Nanobody substitutions against blue-light-activated histidine kinase 1

The starting design was a 113-residue nanobody that sat with its CDR2 alongside the N-terminal strand of its target, a sequence from blue-light-activated histidine kinase 1 of Pseudomonadota. All structures and binding outcomes here were computed, and none was measured.

Target sequence: MVTSLTDDQLRSLLETEEQDMSVVFSDPNVPDNPMIFVSDEFERQTGYTSAEAVGRNCRFLQGPETNPFAIEAIRQGLKAQTRFTIDVLNYRKDGMPFMNRLRIRPIIDGDGRLIFFAGAQNPV

Starting nanobody: DVQLQASGGGSVQAGGSLRLSCVASQNISDFYLVGWYRQVPGSQRERVALILGPLILYAGSVEGRFTISRDNAKNSIYLQMNNLKPEDSAVYYCRARNYYDYWGQGTQVTVSS

Folding the sequences together gives this model.
């Protein structure tokens, strides 16, 4: 069954503390867990537009100095489908690095099925 | 290399309808993302409607008025636009993505009040 959603319906999945943050949703049920939504603050913080980001896995923000242990920890957290927080080095579109305090949580439907991940990002 | 050709734009009075078509130069049935964006001069492209695997996303401003569909047999992506408003005036671009990201050249939609 095809699910139809609007940006407002996606925003309704945000927790209170996420409302004005850089937030992405990704869909692990699509190959390579691509981002399906990015907030206005994501665009401001990263320099990438929604058109450039949606459809891609958020790893494209990583770069040569990103700690491989952080990358592996993200992979394990996603596999475990748990809430977790990790600092990961990301790069803006202009190439400037920033340390991203990334908080990831699963979004689970009423039947216990994983539908999205939410990622909230806070430069530190 | 995939080429996308967008068409179906034009001028219409507010309240009218248009149907946009985007034809791909090769089979796109395994593309997990297809959709439509629009752009007004001086602004960035904004998402209008996407099919992303089993998910369809609409901009809130077009919900209930626009319907995206695809016809894999015709390698085509469609946008049915009903109850058009002047704020819908823009160049509409189709997009298709598998491993690579492809964009059409755009088709102008102008809605007069």
């Amino acid at each position: 069954m095809v699910t139809s959603l609007t940006d407002d319906q996606l925003r309704s999945l945000l927790e209170t503390e996420e409302q004005d943050m850089s937030v992405v949703f990704s869909d692990p049920n699509v190959p390579d867990n691509p981002m399906i939504f990015v907030s206005d603050e994501f665009e401001r913080q990263t320099g990438y537009t929604s058109a450039e980001a949606v459809g891609r896995n958020c790893r494209f923000l990583q770069g040569p100095e990103t700690n491989p242990f952080a990358i592996e920890a993200i992979r394990q957290g996603l596999k475990a489908q748990t809430r977790f927080t990790i600092d990961v080095l990301n790069y803006r579109k202009d190439g400037m690095p920033f340390m991203n305090r990334l908080r990831i949580r699963p979004i689970i439907d009423g039947d216990g099925r994983l539908i999205f991940f939410a990622g909230a990002q806070n430069p530190v | 290399d995939v080429q996308l050709q967008a068409s179906g734009g034009g001028s219409v009075q507010a309240g009218g309808s248009l149907r946009l078509s985007c034809v791909a130069s090769q089979n796109i049935s395994d593309f997990y993302l297809v959709g439509w964006y629009r752009q007004v001069p001086g602004s960035q492209r904004e998402r209008v409607a996407l099919i992303l695997g089993p998910l369809i996303l609409y901009a809130g401003s077009v919900e209930g008025r626009f319907t995206i569909s695809r016809d894999n047999a015709k390698n085509s992506i469609y946008l049915q636009m009903n109850n058009l408003k002047p704020e819908d005036s823009a160049v509409y671009y189709c997009r298709a993505r598998n491993y690579y990201d492809y964009w059409g050249q755009g088709t102008q939609v102008t809605v007069s009040s």

Numbering is sequential along each chain, not by an antibody scheme. Binder Pro54, Ile56 and Tyr58 made backbone hydrogen bonds along target Thr3, Leu5 and Asp7, while binder Leu52, Leu55 and Leu57 gathered around target Ile36. CDR1 and CDR3 met the target loops carrying Val30, Val54 and Gly55, and the binder's framework Arg47 formed a salt bridge with target Asp7. Each variant was made from, and compared with, the best design so far, called the parent.

1. L33V/L57W changed two leucines, the first touching target Val54 and the second target Leu5 and Ile36. Predicted binding was far weaker, and the nanobody could not be placed reliably. Valine may have been too short or tryptophan too bulky, but neither was tested alone.

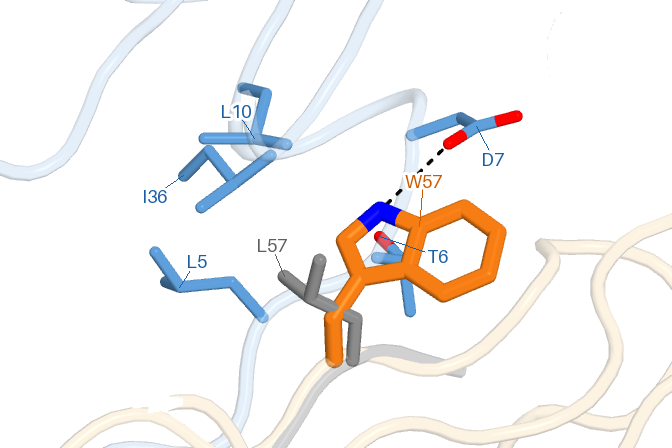
L57W beside target Leu5, Leu10 and Ile36, with the old side chain gray, the new one orange and target residues blue. In every panel, a dashed line is a polar contact in that particular model; some don't hold up in repeat predictions, and the text doesn't count them.

2. P54N replaced a proline whose backbone bonded to target Thr3. The substitution was predicted to stabilize the complex and was carried forward. Asn54 kept that bond and added contact with target Met1. Removing the proline ring may have eased strand pairing.

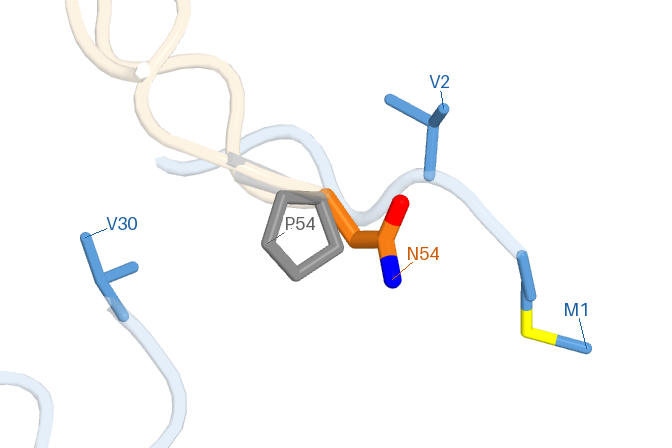
P54N near target Met1, Val2 and Val30.

3. N54T exchanged the new asparagine, which touched target Met1 and bonded to target Thr3, for threonine. This was predicted to be tolerated without gain, so Asn54 stayed. The backbone bond survived and the Met1 contact disappeared, suggesting that the latter mattered little.

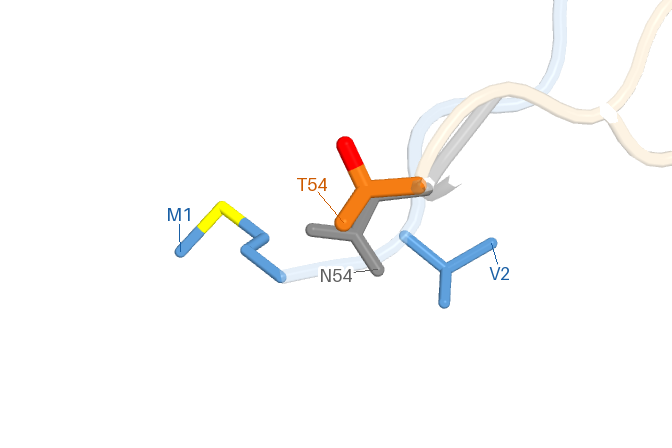
N54T beside target Met1 and Val2.

4. L52Y put an aromatic ring where leucine had rested on target Ile36. It was expected to reduce affinity. Tyr52 reached target Val30 and Pro34 as well as Ile36, so wider contact brought no benefit. The larger, more polar side chain may have fitted this hydrophobic patch poorly.

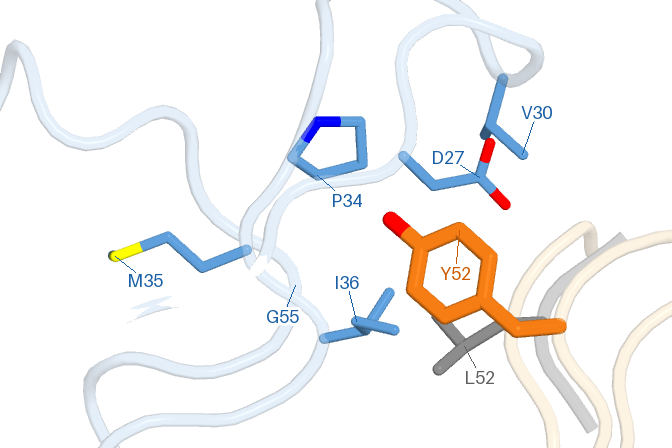
L52Y among target Val30, Pro34 and Ile36.

5. L33E/R95S altered two contacts with target Val54, the leucine's packing and the arginine's hydrogen bond to its backbone. The pair was predicted to be severely damaging, and no dependable binding mode emerged. A charge beside a hydrophobic residue and the loss of a long hydrogen-bond donor were both plausible causes.

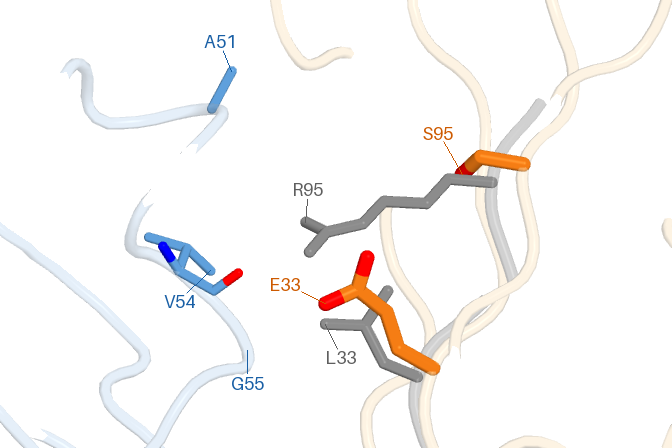
L33E/R95S near target Ala51, Val54 and Gly55.

6. In L52I/R97P, the leucine had touched target Ile36, and the arginine had lain against target Gly55, bonding to its backbone near the like-charged target Arg56. Predicted binding was much weaker. Ile52 kept its contact, but Pro97 made no lasting one, and binder Leu55 left target Ile36. Proline, which cannot donate a hydrogen bond and may distort CDR3, was the likelier culprit.

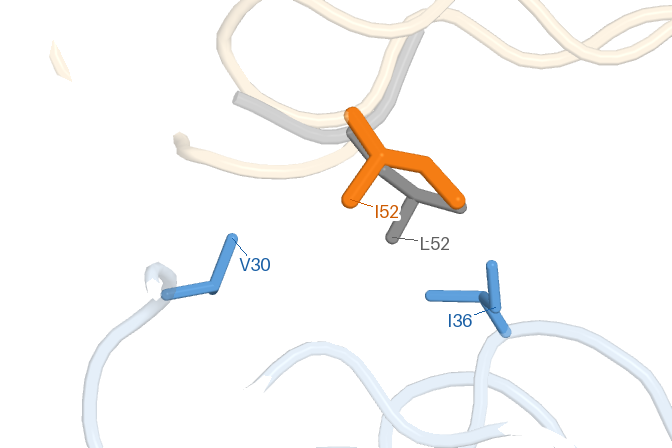
L52I beside target Val30 and Ile36.

7. L55T/L57T replaced leucines that together covered target Thr3, Leu5, Thr6, Leu10, Ile36 and Phe116. The variant was predicted to destabilize the complex greatly, and its position on the target was uncertain. Small, polar threonines probably could not bury this largely hydrophobic surface.

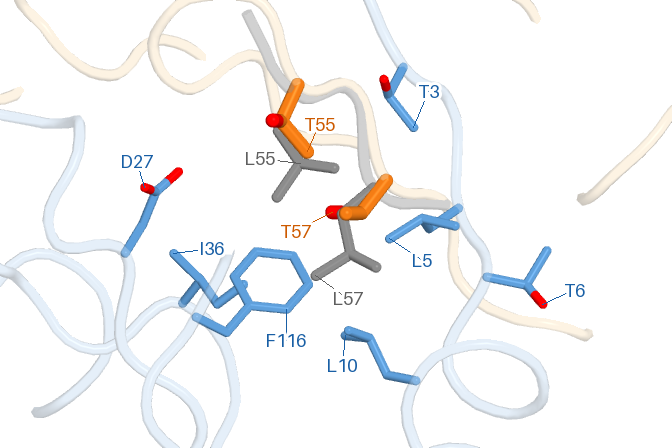
L55T/L57T laid onto the parent's pose, near target Leu5, Leu10, Ile36 and Phe116.

8. N54K/R97Q changed the asparagine beside target Met1 and Thr3 and the arginine bonded to target Gly55. A large reduction in affinity was expected. Lys54 retained only the backbone bond, and Gln97 touched Gly55 without bonding to it. That missing bond may have contributed, although the lysine's share was unknown.

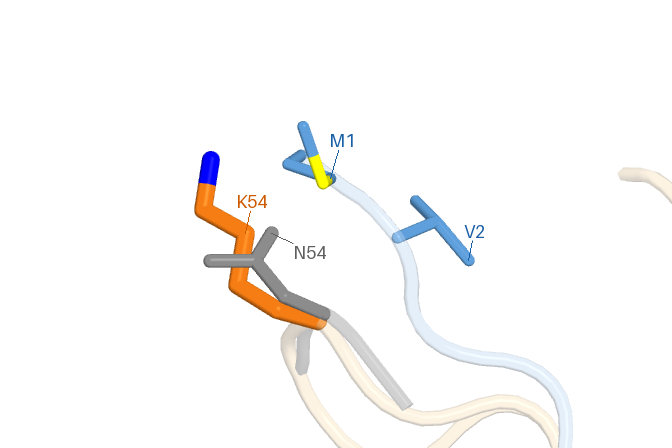
N54K next to target Met1 and Val2.

9. Y32F/R95L removed the hydroxyl from a tyrosine that touched target Val30 and Pro34 and bonded to target Gly55, and replaced the arginine bonded to target Val54. Predicted binding fell sharply, with no reliable placement. Neither new side chain could hydrogen-bond to the target backbone, which may have left this loop unanchored.

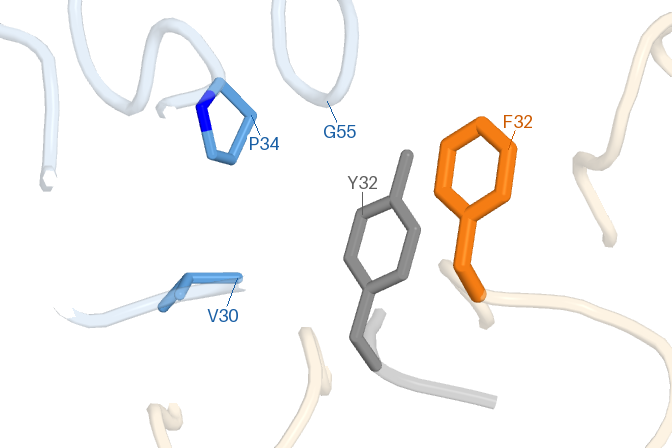
Y32F near target Val30, Pro34 and Gly55.

10. G53S added a small side chain where glycine had only grazed target Val30. It was predicted to be advantageous and joined P54N in the parent. Ser53 lightly brushed target Asn29, Val30 and Pro31, while binder Leu55 lost contact with target Ile36. These contacts hardly explained the gain; serine may have made the CDR2 turn less flexible.

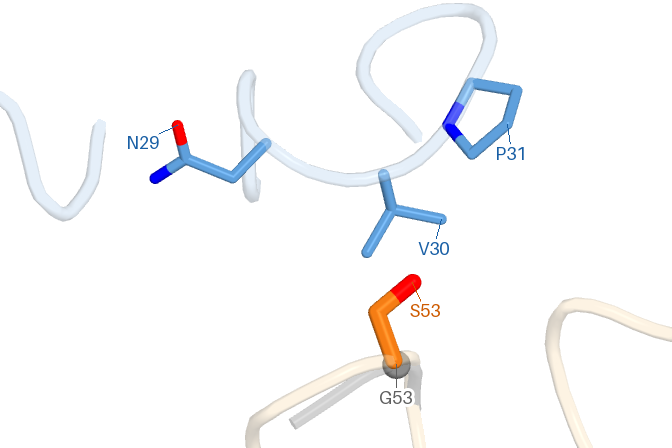
G53S beside target Asn29, Val30 and Pro31.

11. S53G/Y58R reverted the serine near target Val30 and replaced a tyrosine whose backbone bonded to target Leu5 and Asp7. Predicted binding was essentially unchanged, and the parent stayed. Arg58 kept the Leu5 bond and traded the Asp7 bond for one to target Ser4. Binder Leu52 and Arg95 also gained contacts, so gains may have offset the loss of serine.

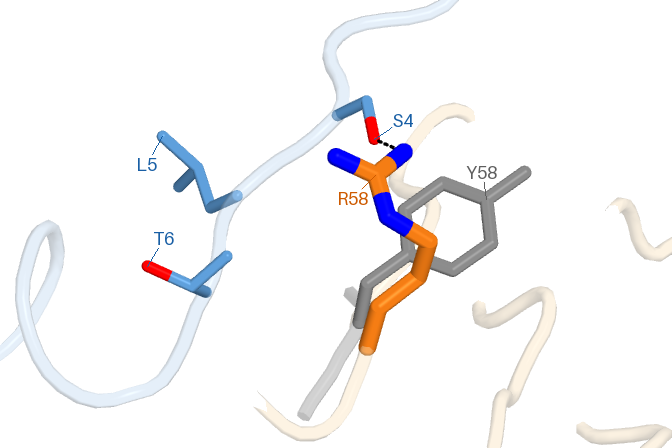
Y58R alongside target Ser4, Leu5 and Thr6.

12. Y32V/R97Y replaced both residues bonded to the backbone of target Gly55, with Tyr32 also covering target Val30, Pro31 and Pro34. The combination was predicted to be very damaging. Val32 touched only Pro34, Tyr97 lay against target Gly55 and Arg56, and binder Leu57 left target Leu10. New contacts here and elsewhere apparently did not repay the losses.

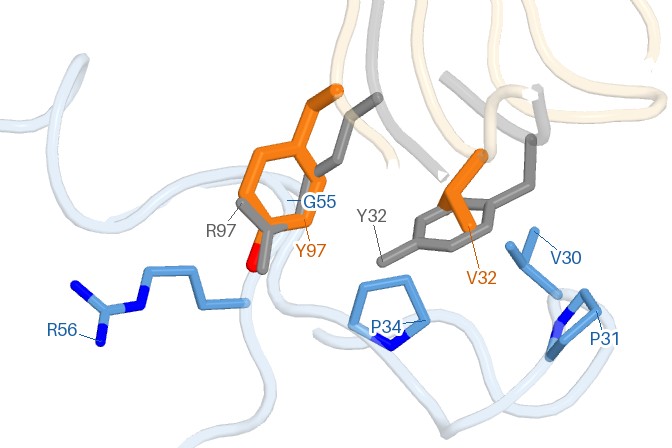
Y32V/R97Y among target Val30, Pro34, Gly55 and Arg56.

13. R97Y alone replaced the arginine bonded to target Gly55. It was expected to reduce affinity, though less than the pair had. Tyr97 touched Gly55 without a hydrogen bond, and binder Leu57 exchanged target Ile36 for Thr6. Any relief of repulsion from target Arg56 seemed insufficient in this parent.

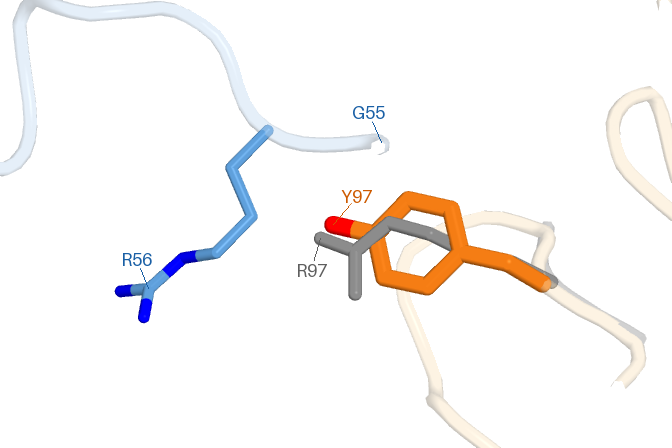
R97Y beside target Gly55 and Arg56.

14. Y32V alone shortened the side chain that covered target Val30, Pro31 and Pro34 and bonded to target Gly55. Predicted binding was weaker. Val32 merely skimmed Val30 and Pro34, so lost packing and bonding probably cost this parent. Each half of variant 12 had thus been unfavorable separately.

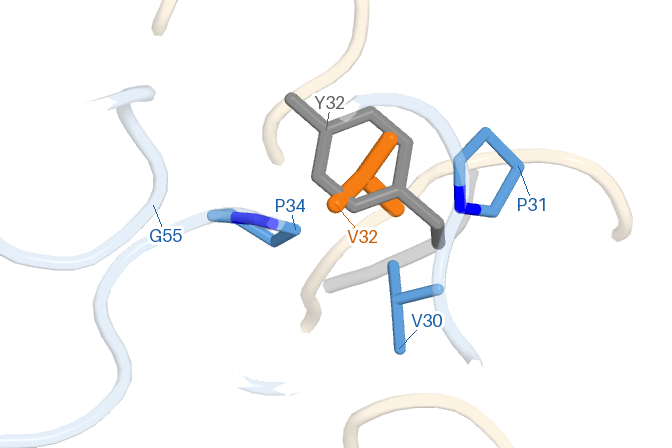
Y32V near target Val30, Pro31, Pro34 and Gly55.

15. V34M/R97Y changed a valine with no persistent target contact, together with the arginine bonded to target Gly55. The pair was expected to enhance affinity, and both entered the parent. Tyr97 lay against target Gly55 and Arg56. Binder Leu52, Leu57 and Tyr99 gained target Val30, Thr6 and Asp32, respectively, while binder Leu33 lost target Val54. Since R97Y alone had been unfavorable, Met34 made the difference despite having no steady contact, perhaps by repositioning the loops from within the nanobody.

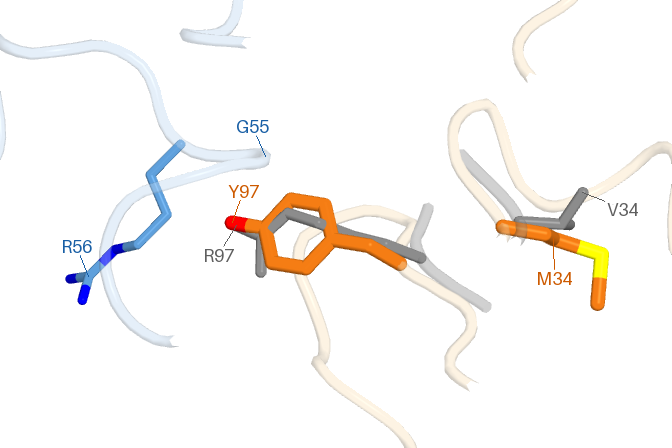
V34M/R97Y with target Gly55 and Arg56.

16. Y32E put a carboxylate where tyrosine now touched target Val30 and Pro31. It was predicted to destabilize the complex strongly. Glu32 kept both contacts, but binder Tyr99 lost target Asp32. A negative charge probably suited this nonpolar patch poorly, especially with an aspartate nearby.

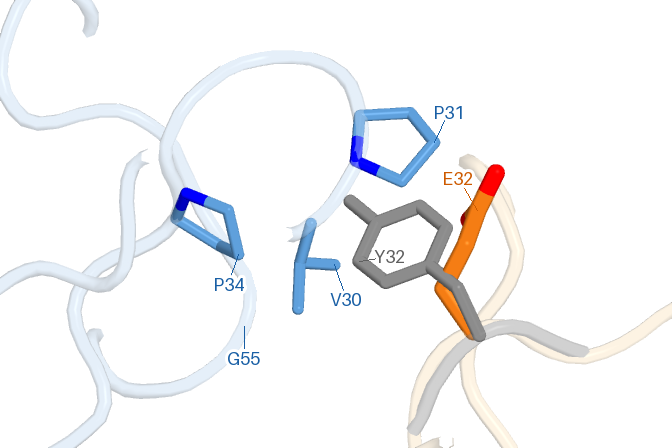
Y32E beside target Val30, Pro31 and Pro34.

17. Y99K replaced the CDR3 tyrosine resting against target Asp32. Weaker binding was predicted. Although opposite in charge to the aspartate, Lys99 formed no stable contact, suggesting that a flexible chain could not stand in for the ring.

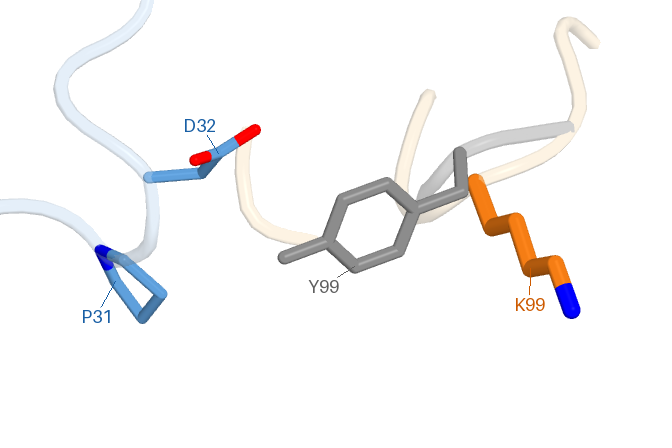
Y99K near target Pro31 and Asp32.

18. L50N/N98D changed a leucine in marginal contact with target Ile36 and Val54 and an asparagine with no consistent target partner. Affinity was expected to drop greatly. Asn50 only grazed Val54, Asp98 found no partner, and binder Leu57 lost target Thr6. These small changes did not explain so large a loss, although the added charge may have disturbed CDR3.

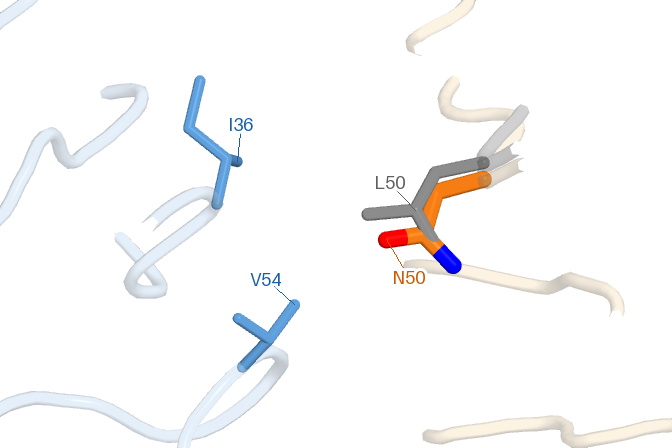
L50N beside target Ile36 and Val54.

19. Y32V/L50N replaced the tyrosine on target Val30 and Pro31 and the leucine at the edge of target Ile36 and Val54. Predicted binding was stronger, and the variant became the parent. Val32 rested on target Pro34, Asn50 skimmed Val54, and binder Arg47 gained a hydrogen bond to the backbone of target Ile36. Binder Leu57 and Tyr99 lost target Thr6 and Asp32, respectively. Both substitutions had appeared in losing variants; together, in this parent, they may have let the nanobody settle differently.

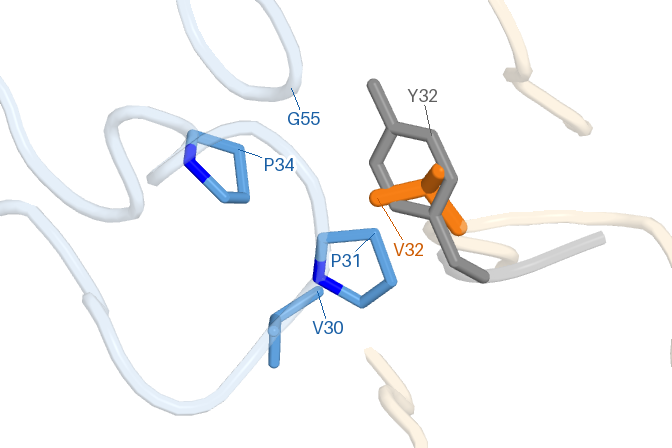
Y32V among target Val30, Pro31, Pro34 and Gly55.

The best design was variant 19, carrying Y32V/V34M/L50N/G53S/P54N/R97Y. Its predicted binding was far stronger than that of the starting design, and its interface was modelled with confidence.

Final nanobody: DVQLQASGGGSVQAGGSLRLSCVASQNISDFVLMGWYRQVPGSQRERVANILSNLILYAGSVEGRFTISRDNAKNSIYLQMNNLKPEDSAVYYCRAYNYYDYWGQGTQVTVSS

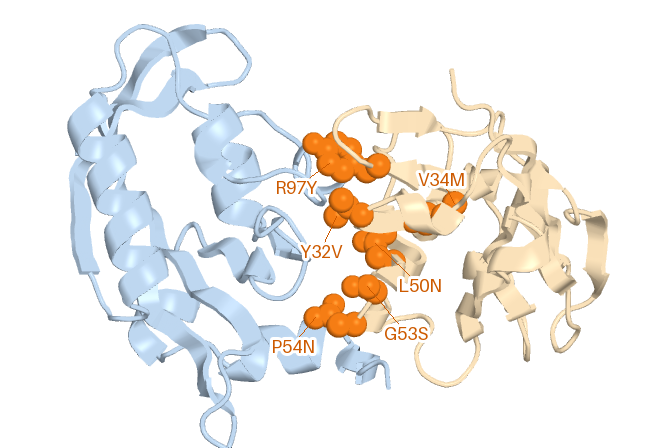
The final complex, with the target pale blue, the binder pale orange and side chains that differ from the start as orange spheres.

The predictions favored a binder whose backbone at positions 54, 56 and 58 paired with target Thr3, Leu5 and Asp7. Asparagine or threonine suited position 54 better than proline, and serine suited 53 better than glycine. Leucines at 52, 55 and 57 covered the hydrophobic surface around target Leu5 and Ile36, and every variant that changed one fared worse, although only L52Y was tested alone. Binder Leu33 and Arg95 held target Val54 and were replaced only in strongly unfavorable pairs. The framework contributed Arg47 against target Asp7 and Ile36, and Tyr37 and Trp103 against target Ala51, none of which was varied.

Facing the target's loops, the predicted preferences depended on context. Binder Tyr97 was favored against target Gly55 and Arg56 only with Met34, and binder Val32 against target Pro34 only with Asn50 in that same background. The predictions argued against glutamate at 32, lysine at 99, bulky or polar replacements for the three leucines around target Ile36, and the pairs that brought proline or glutamine to 97 or aspartate to 98.